Nanobody design review: a phage tail terminator family protein

The target is a phage tail terminator family protein from Lactobacillus delbrueckii, or possibly one domain of it.

Target sequence: MMDRDTIEEIAQVLQQIFGEDTVIYAENQPNGFKEPSFYVRNTYTNADYELAGYQFIKQNFQVIYFASEENANEQLVDVSNKLLAGFQYVGQDLALGKTCTADSTERTLDLQFFLQRRYATEEDDSEKMKGLDYNGRTK

Starting nanobody, numbered sequentially along the chain: QVQLVESGGGLVRTGGSLRLSCAASGSGLRYKLMKWYRQAPGLQREWIATIGKDGWKLYASSVEGRFTGSRENEETVYLYLNNLEPEDTAVYYCEVILEDTGESYWGQGTQVTVSS

Predicted structure:
Amino acid sequence: MMDRDTIEEIAQVLQQIFGEDTVIYAENQPNGFKEPSFYVRNTYTNADYELAGYQFIKQNFQVIYFASEENANEQLVDVSNKLLAGFQYVGQDLALGKTCTADSTERTLDLQFFLQRRYATEEDDSEKMKGLDYNGRTK
Amino acid sequence: QVQLVESGGGLVRTGGSLRLSCAASGSGLRYKLMKWYRQAPGLQREWIATIGKDGWKLYASSVEGRFTGSRENEETVYLYLNNLEPEDTAVYYCEVILEDTGESYWGQGTQVTVSS
Repeated sequence: MMDRDTIEEIAQVLQQIFGEDTVIYAENQPNGFKEPSFYVRNTYTNADYELAGYQFIKQNFQVIYFASEENANEQLVDVSNKLLAGFQYVGQDLALGKTCTADSTERTLDLQFFLQRRYATEEDDSEKMKGLDYNGRTK
Repeated sequence: QVQLVESGGGLVRTGGSLRLSCAASGSGLRYKLMKWYRQAPGLQREWIATIGKDGWKLYASSVEGRFTGSRENEETVYLYLNNLEPEDTAVYYCEVILEDTGESYWGQGTQVTVSS
């Protein structure tokens, strides 16, 4: 299930960069949406490692900009520049590994990034993860 | 302490439009988020939109650009429902999230019924 609280924080950052009229969609595959607009999703989440009593969780996100038809390539360049310059934090977490990819045929700009989150663990008891799934931990 | 009143629901024909409103009341309270949900009979409650304190908006893709939210002021939001279809028939709910505590409160809902 998508982490809606984090998606909402991403939307807030996008509005701060692009203004109040920015249209942003989430959840489910977009169909019939307005242009220009953004679509935001969590692509995957991994339990990354344990260190010093913490479980580290890596959450990967995708932000897709859909350009309108007029001057689409100029829009893609402009959005890419603004995202790279201004998309630094999601809430209090640094947006890591940012890459922007433009596709002039689809008229999209695709930003991918991840957040690193940590949770305290208890070695003798079953691990509890507050508000986030974890995967694949044996034992 | 927080009372939420949704209004604006009613019976409308396919293709019609409605404006829902949600008004929160509570002296001295600040609202971080105001959210819209709906629940059709026999289904789980579905998130539709989030409207932030500064007016930023996030929509579920499932409403396909037919719904628009706006924030009139700190305590009042609207949801404009356009091009309604029978599948949009549901009770529409508002949720507020308090800025200081993170606590959430729900209204009683407003019924939207879309006829063929």

Every structure here is a computed model, and every binding outcome is a prediction rather than a measurement.

The first candidate is L33S/K35R/G52L. If it goes ahead, the incumbent, here the starting design, is predicted to remain by far the better binder. In the incumbent, K35 in CDR1 forms a salt bridge with the target's helical E8, while binder L33 only grazes E8 and G52 in CDR2 makes no stable contact. The candidate has no reliable bound arrangement to inspect. Arginine preserves the charge, so crowding by the new leucine is one possible explanation, but the mutations cannot be separated.

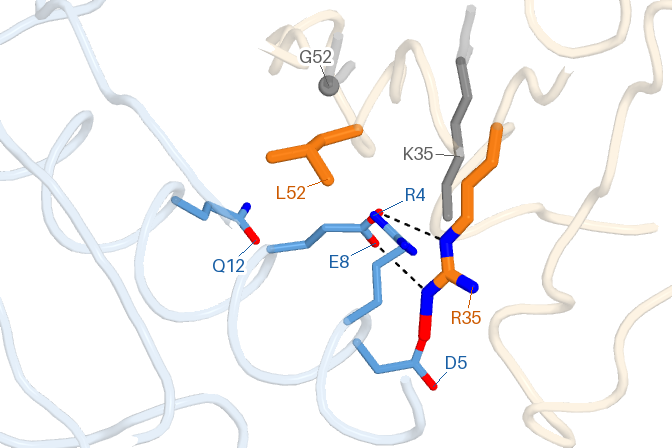
K35R and G52L near target R4, D5, E8 and Q12, with old side chains in gray, new ones in orange and target residues in blue. Dashes in these pictures mark polar contacts in a single prediction; the discussion ignores those that don't recur across predictions.

Note on T50K/L58H, both in CDR2: predicted binding drops sharply, and the model cannot place the binder with confidence. The incumbent's T50 hydrogen-bonds to target E8 and rests against it, while L58 covers target I7, E8, A11, I24 and A26. Lysine complements E8 in charge but may be too long for this spot, and a polar histidine may suit the largely nonpolar patch poorly.

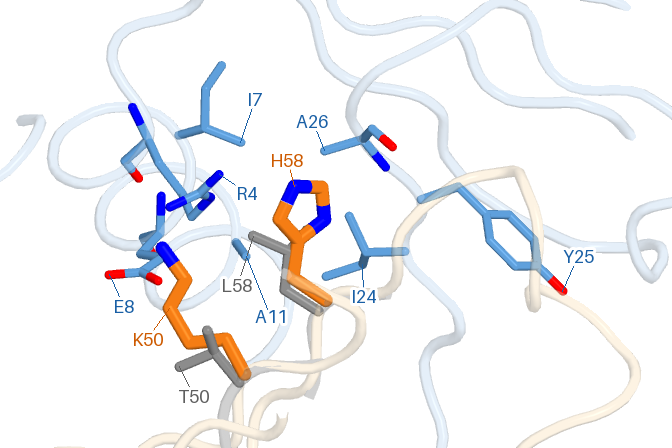
L58H and T50K, laid onto the incumbent's pose, near target R4, I7, E8, A11, I24, Y25 and A26.

The complex formed with L33S/K35R/L58V is likely tighter than the incumbent's in the model, and this candidate takes over. Binder R35 forms salt bridges with both D5 and E8 on the target, where lysine reached only E8. It also lies against target R4, despite their like charges. Arginine's longer reach and broad guanidinium group plausibly help it span the acidic pair. Binder S33 still only grazes E8. The smaller V58 touches target A11, I24 and Y25, giving up close contact with I7, E8 and A26, and binder W56 loses its contact with A11. Since the first candidate also carried L33S/K35R, that pair's value appears to depend on its surroundings.

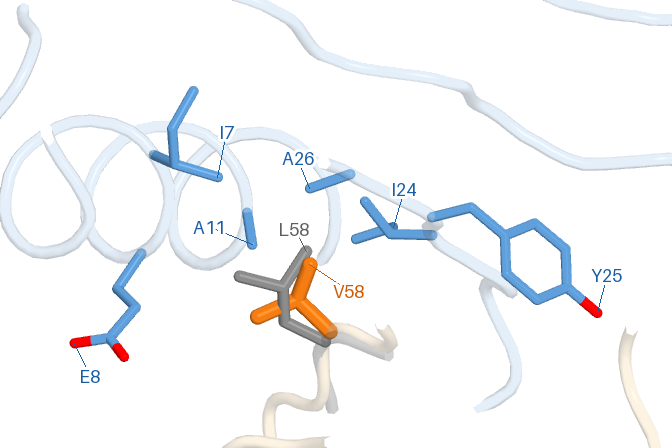
L58V beside target I7, E8, A11, I24, Y25 and A26.

If S33P/R35S/V58I is adopted, the incumbent is expected to be much the stronger binder. No dependable pose emerges. Serine at binder position 35 cannot reproduce the salt bridges to target D5 and E8, which is a likely cost. Proline may also distort CDR1, and isoleucine adds bulk where V58 meets target A11, I24 and Y25.

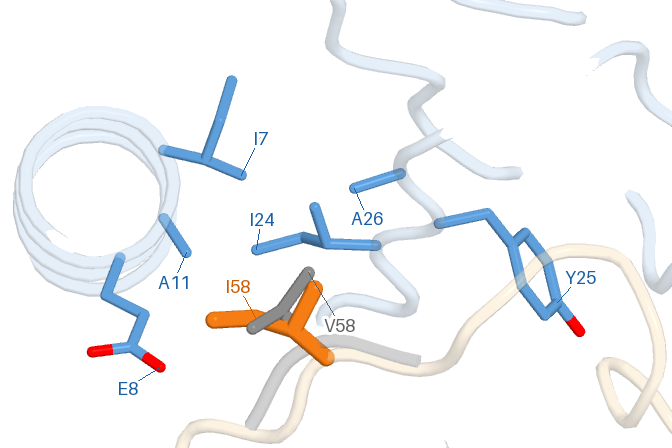
V58I, laid onto the incumbent's pose, beside target I7, E8, A11, I24, Y25 and A26.

Note on R35I/G55L/Y59R: computed binding falls steeply, with no convincing placement on the target. Isoleucine removes the charge facing target D5 and E8, and leucine enlarges a CDR2 glycine that just brushes target Q15. The incumbent's Y59 makes backbone hydrogen bonds with target I24 and A26 and leans on Y25, at the edge of a strand. Arginine could in principle keep those backbone bonds, but it lacks the aromatic ring.

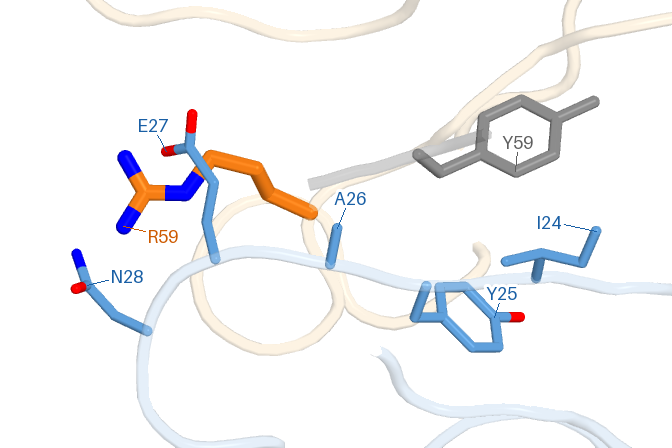
Y59R, laid onto the incumbent's pose, alongside target I24, Y25, A26, E27 and N28.

The complex with R35K/T101G is predicted to be far looser than the incumbent's, and its geometry is uncertain. Returning to lysine probably sacrifices the bridge to target D5. Binder T101 in CDR3 has no stable target contact, though glycine could loosen that loop. Because the starting design docks with K35, the known contacts do not fully explain so large a loss.

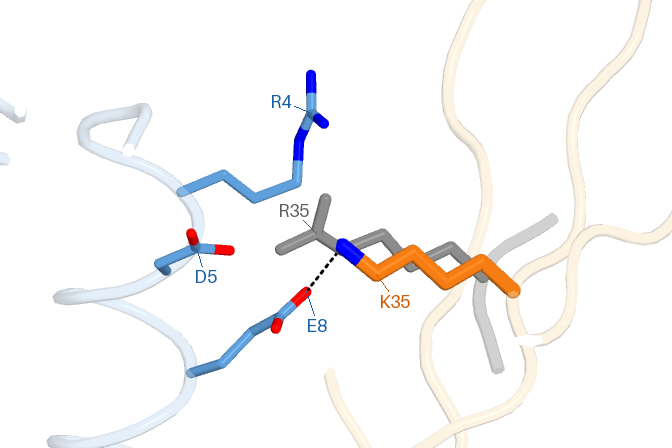
R35K near target R4, D5 and E8.

If G52L/W56T goes ahead, the incumbent is predicted to be outperformed, so both mutations are carried forward. Binder L52 rests against target E8 and Q12, where glycine offered no steady contact. W56 had covered target E8, Q12 and Q15, with a backbone hydrogen bond to Q15. The smaller T56 sits against A11 and Q12 and also hydrogen-bonds to Q15. Nearby, binder D54 gains a hydrogen bond to target Q12, while V58 loses close contact with A11 and I24.

This looks like a redistribution of bulk along the target helix, with leucine taking over part of the surface that tryptophan covered. That reading would also explain why G52L fared poorly in the first candidate, which retained W56 and L58, although neither mutation is tested alone.

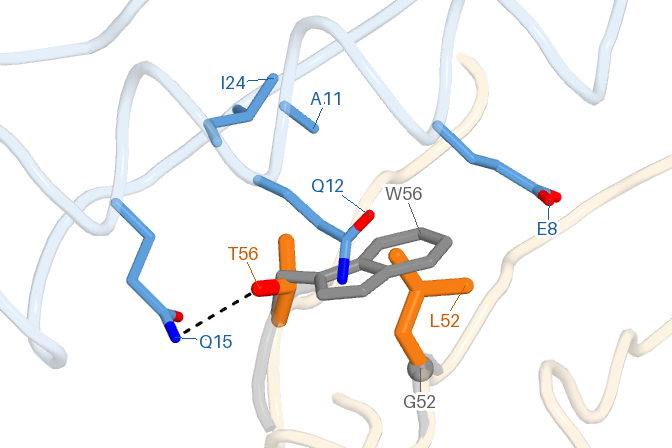
W56T and G52L near target E8, A11, Q12, Q15 and I24, with the previous binder laid onto the new pose.

Note on K32H/T56N/S104R: modeled binding goes down by a wide margin, and the binder finds no well-defined position. Of the residues replaced, only T56 makes steady contact with the target. Asparagine can still hydrogen-bond, but it lacks threonine's methyl group and may fit less well against target A11 and Q12. Indirect effects from binder position 32 in CDR1 or 104 in CDR3 remain possible.

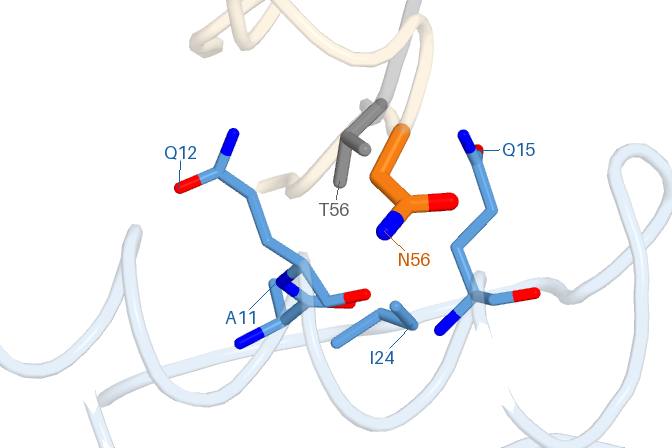
T56N, laid onto the incumbent's pose, near target A11, Q12, Q15 and I24.

The complex bearing G55Y/T56N/V58F is likely much looser than the incumbent's, with no trustworthy pose computed. Binder G55 and V58 only skim the target, at Q15 and around A11 and I24 respectively, yet light contact need not mean there is room for aromatic rings. T56N again replaces the threonine bonded to target Q15. Its recurrence makes it suspect, but crowding could equally account for this result.

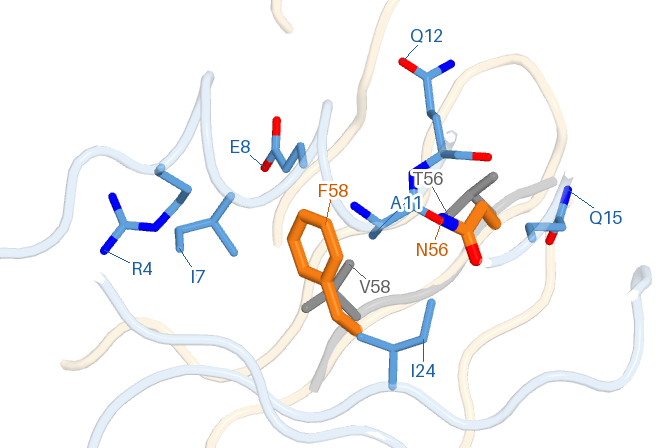
T56N and V58F, laid onto the incumbent's pose, near target R4, I7, E8, A11, Q12, Q15 and I24.

If R30T/K32R/S33K goes ahead, it is expected to outperform the incumbent, and all of these CDR1 mutations are kept. Where serine scarcely reached target E8, binder K33 forms salt bridges with D5 and E8, joining R35 at the acidic patch. Binder D54 also settles against target Q12. Binder positions 30 and 32 have no steady contact before or after, so the new lysine is the most plausible source of the gain, although it is not isolated.

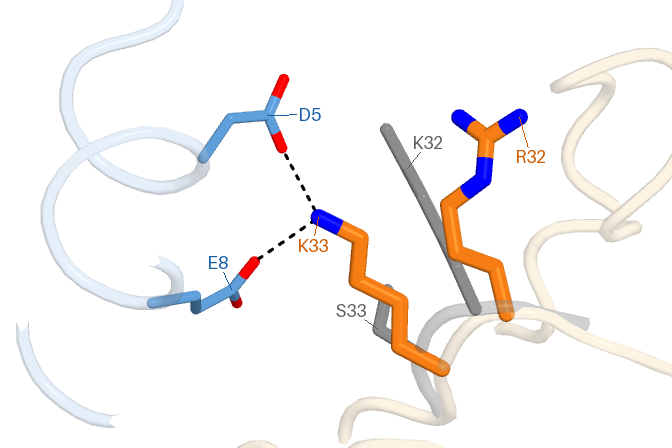
S33K and K32R with target D5 and E8.

Note on T50P/L52Y/D54Y: predicted binding goes down heavily, and no credible docking remains. Proline removes the binder hydroxyl that bonds to target E8 and may disturb the backbone leading into CDR2. The tyrosines replace L52, which fits against target E8 and Q12, and D54, which hydrogen-bonds to Q12. Their rings may be too large for this stretch of helix.

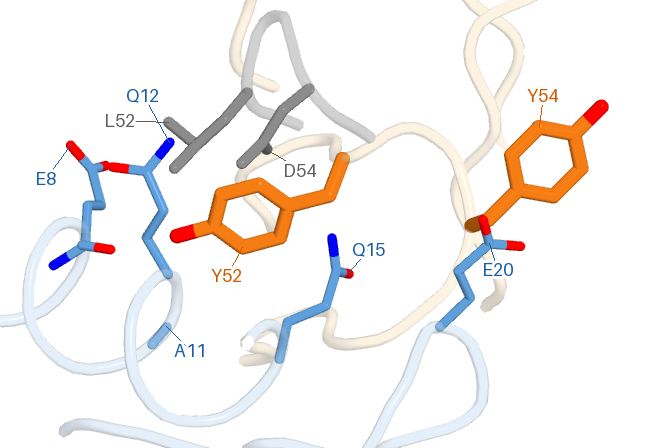
D54Y and L52Y, laid onto the incumbent's pose, near target E8, A11, Q12, Q15 and E20.

The modeled complex with R35K/K53S/V58I is likely far looser than the incumbent's. Here the contacts can be compared directly. Binder K35 keeps the salt bridge to target E8 but loses arginine's bridge to D5 and its contact with R4. Binder I58 presses against target E8 and A11, and K33 also moves closer against E8, but T50 loses both its hydrogen bond and its packing there. Binder position 53 has no steady contact either way. The added packing apparently cannot pay for the lost polar interactions, which suggests that positive charge alone at position 35 does not replace arginine.

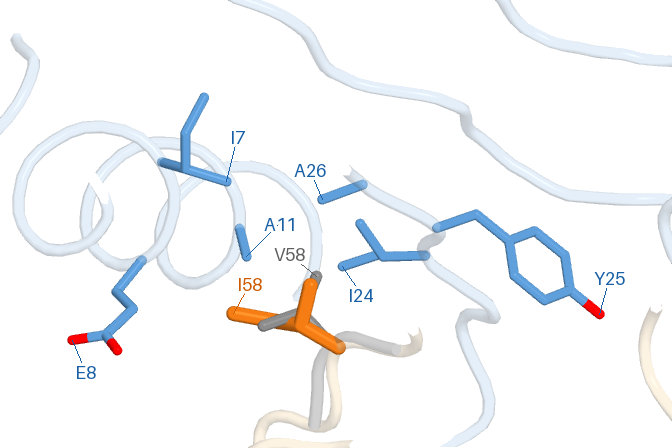
V58I beside target I7, E8, A11, I24, Y25 and A26.

If R35L/T50E/L52V is adopted, the incumbent is predicted to stay well ahead. The model gives no settled pose. Leucine removes binder R35's salt bridges, glutamate puts a negative charge where T50 bonded to target E8, and valine shortens the side chain lying on E8 and Q12. Lost attraction and added repulsion at the acidic patch are a reasonable explanation.

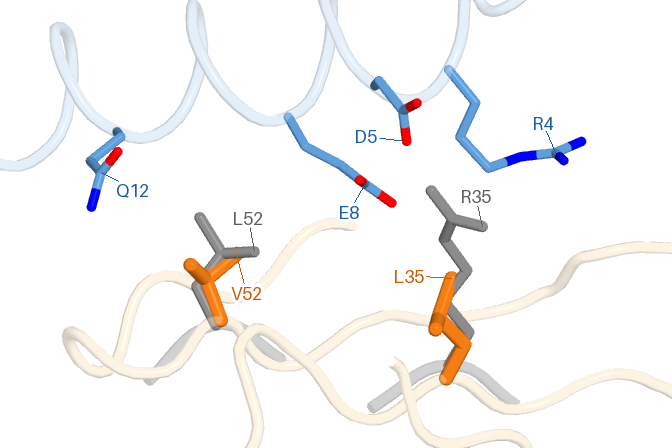
R35L and L52V, laid onto the incumbent's pose, near target R4, D5, E8 and Q12.

Note on D54E/G55L/V58S: expected binding declines greatly, again without a reliable pose. Glutamate keeps binder D54's charge, but its extra length may misalign the hydrogen bond to target Q12. Leucine replaces a glycine whose flexibility may help CDR2 turn, and serine puts a polar group by the nonpolar target residues A11 and I24. Any of these could contribute.

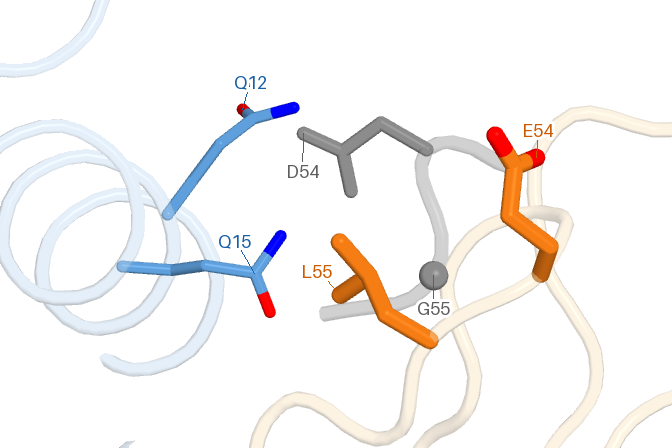
D54E and G55L, laid onto the incumbent's pose, near target Q12 and Q15.

The complex with L52V/G55P is predicted to be looser than the incumbent's, a clear but less severe loss. Binder V52 still meets target Q12 but no longer reaches E8, while P55 only brushes target Q15 and E20. Valine seems too short to span the helix surface as leucine does, and proline may add backbone strain without a useful new contact.

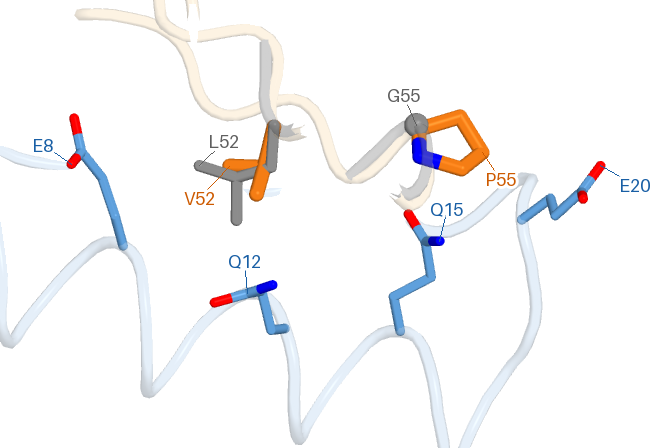
L52V and G55P near target E8, Q12, Q15 and E20.

The best design overall is the incumbent established by R30T/K32R/S33K. Relative to the start it carries R30T/K32R/L33K/K35R/G52L/W56T/L58V, and it is predicted to bind far better, with a confidently modeled interface.

Final sequence: QVQLVESGGGLVRTGGSLRLSCAASGSGLTYRKMRWYRQAPGLQREWIATILKDGTKVYASSVEGRFTGSRENEETVYLYLNNLEPEDTAVYYCEVILEDTGESYWGQGTQVTVSS

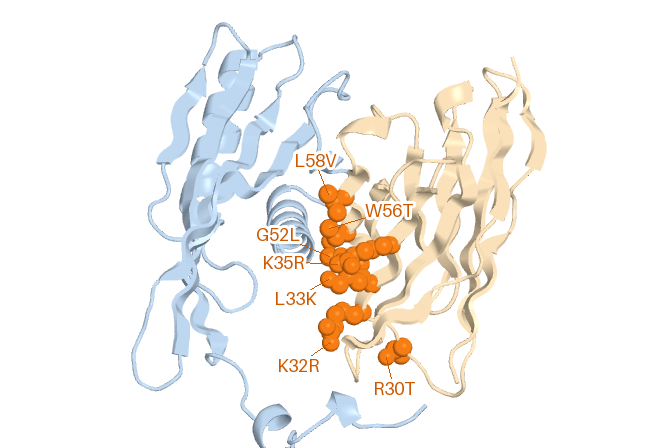
The whole final complex, with the target in pale blue, the binder in pale orange and side chains that differ from the start as orange spheres.

The predictions favor a binder that meets the target's acidic D5 and E8 with long, positive side chains, specifically K33 and R35, supported by a small hydrogen-bonding T50. Further along the helix, they favor binder L52 across E8 and Q12, D54 bonded to Q12, and a compact T56 against A11, Q12 and Q15. Glycine at binder position 55 and a small nonpolar valine at 58 complete the preferred CDR2.

The rest of the interface is inherited from the start. Binder Y59 and framework S61 hydrogen-bond to the target backbone around I24, A26 and E27, and the large aromatic framework residue W47 covers target R4, A26 and E27. These are sensible to preserve, though W47 and S61 are never varied.

The predictions disfavor replacing binder R35, even with lysine, and putting charge or proline at 50. They also weigh against a shorter or aromatic replacement for L52, asparagine at 56, bulky residues at 54 and 55, and polar or aromatic residues at 58. Every candidate combines mutations, so these cautions are inferences, and bulk at positions 52, 56 and 58 is best judged together.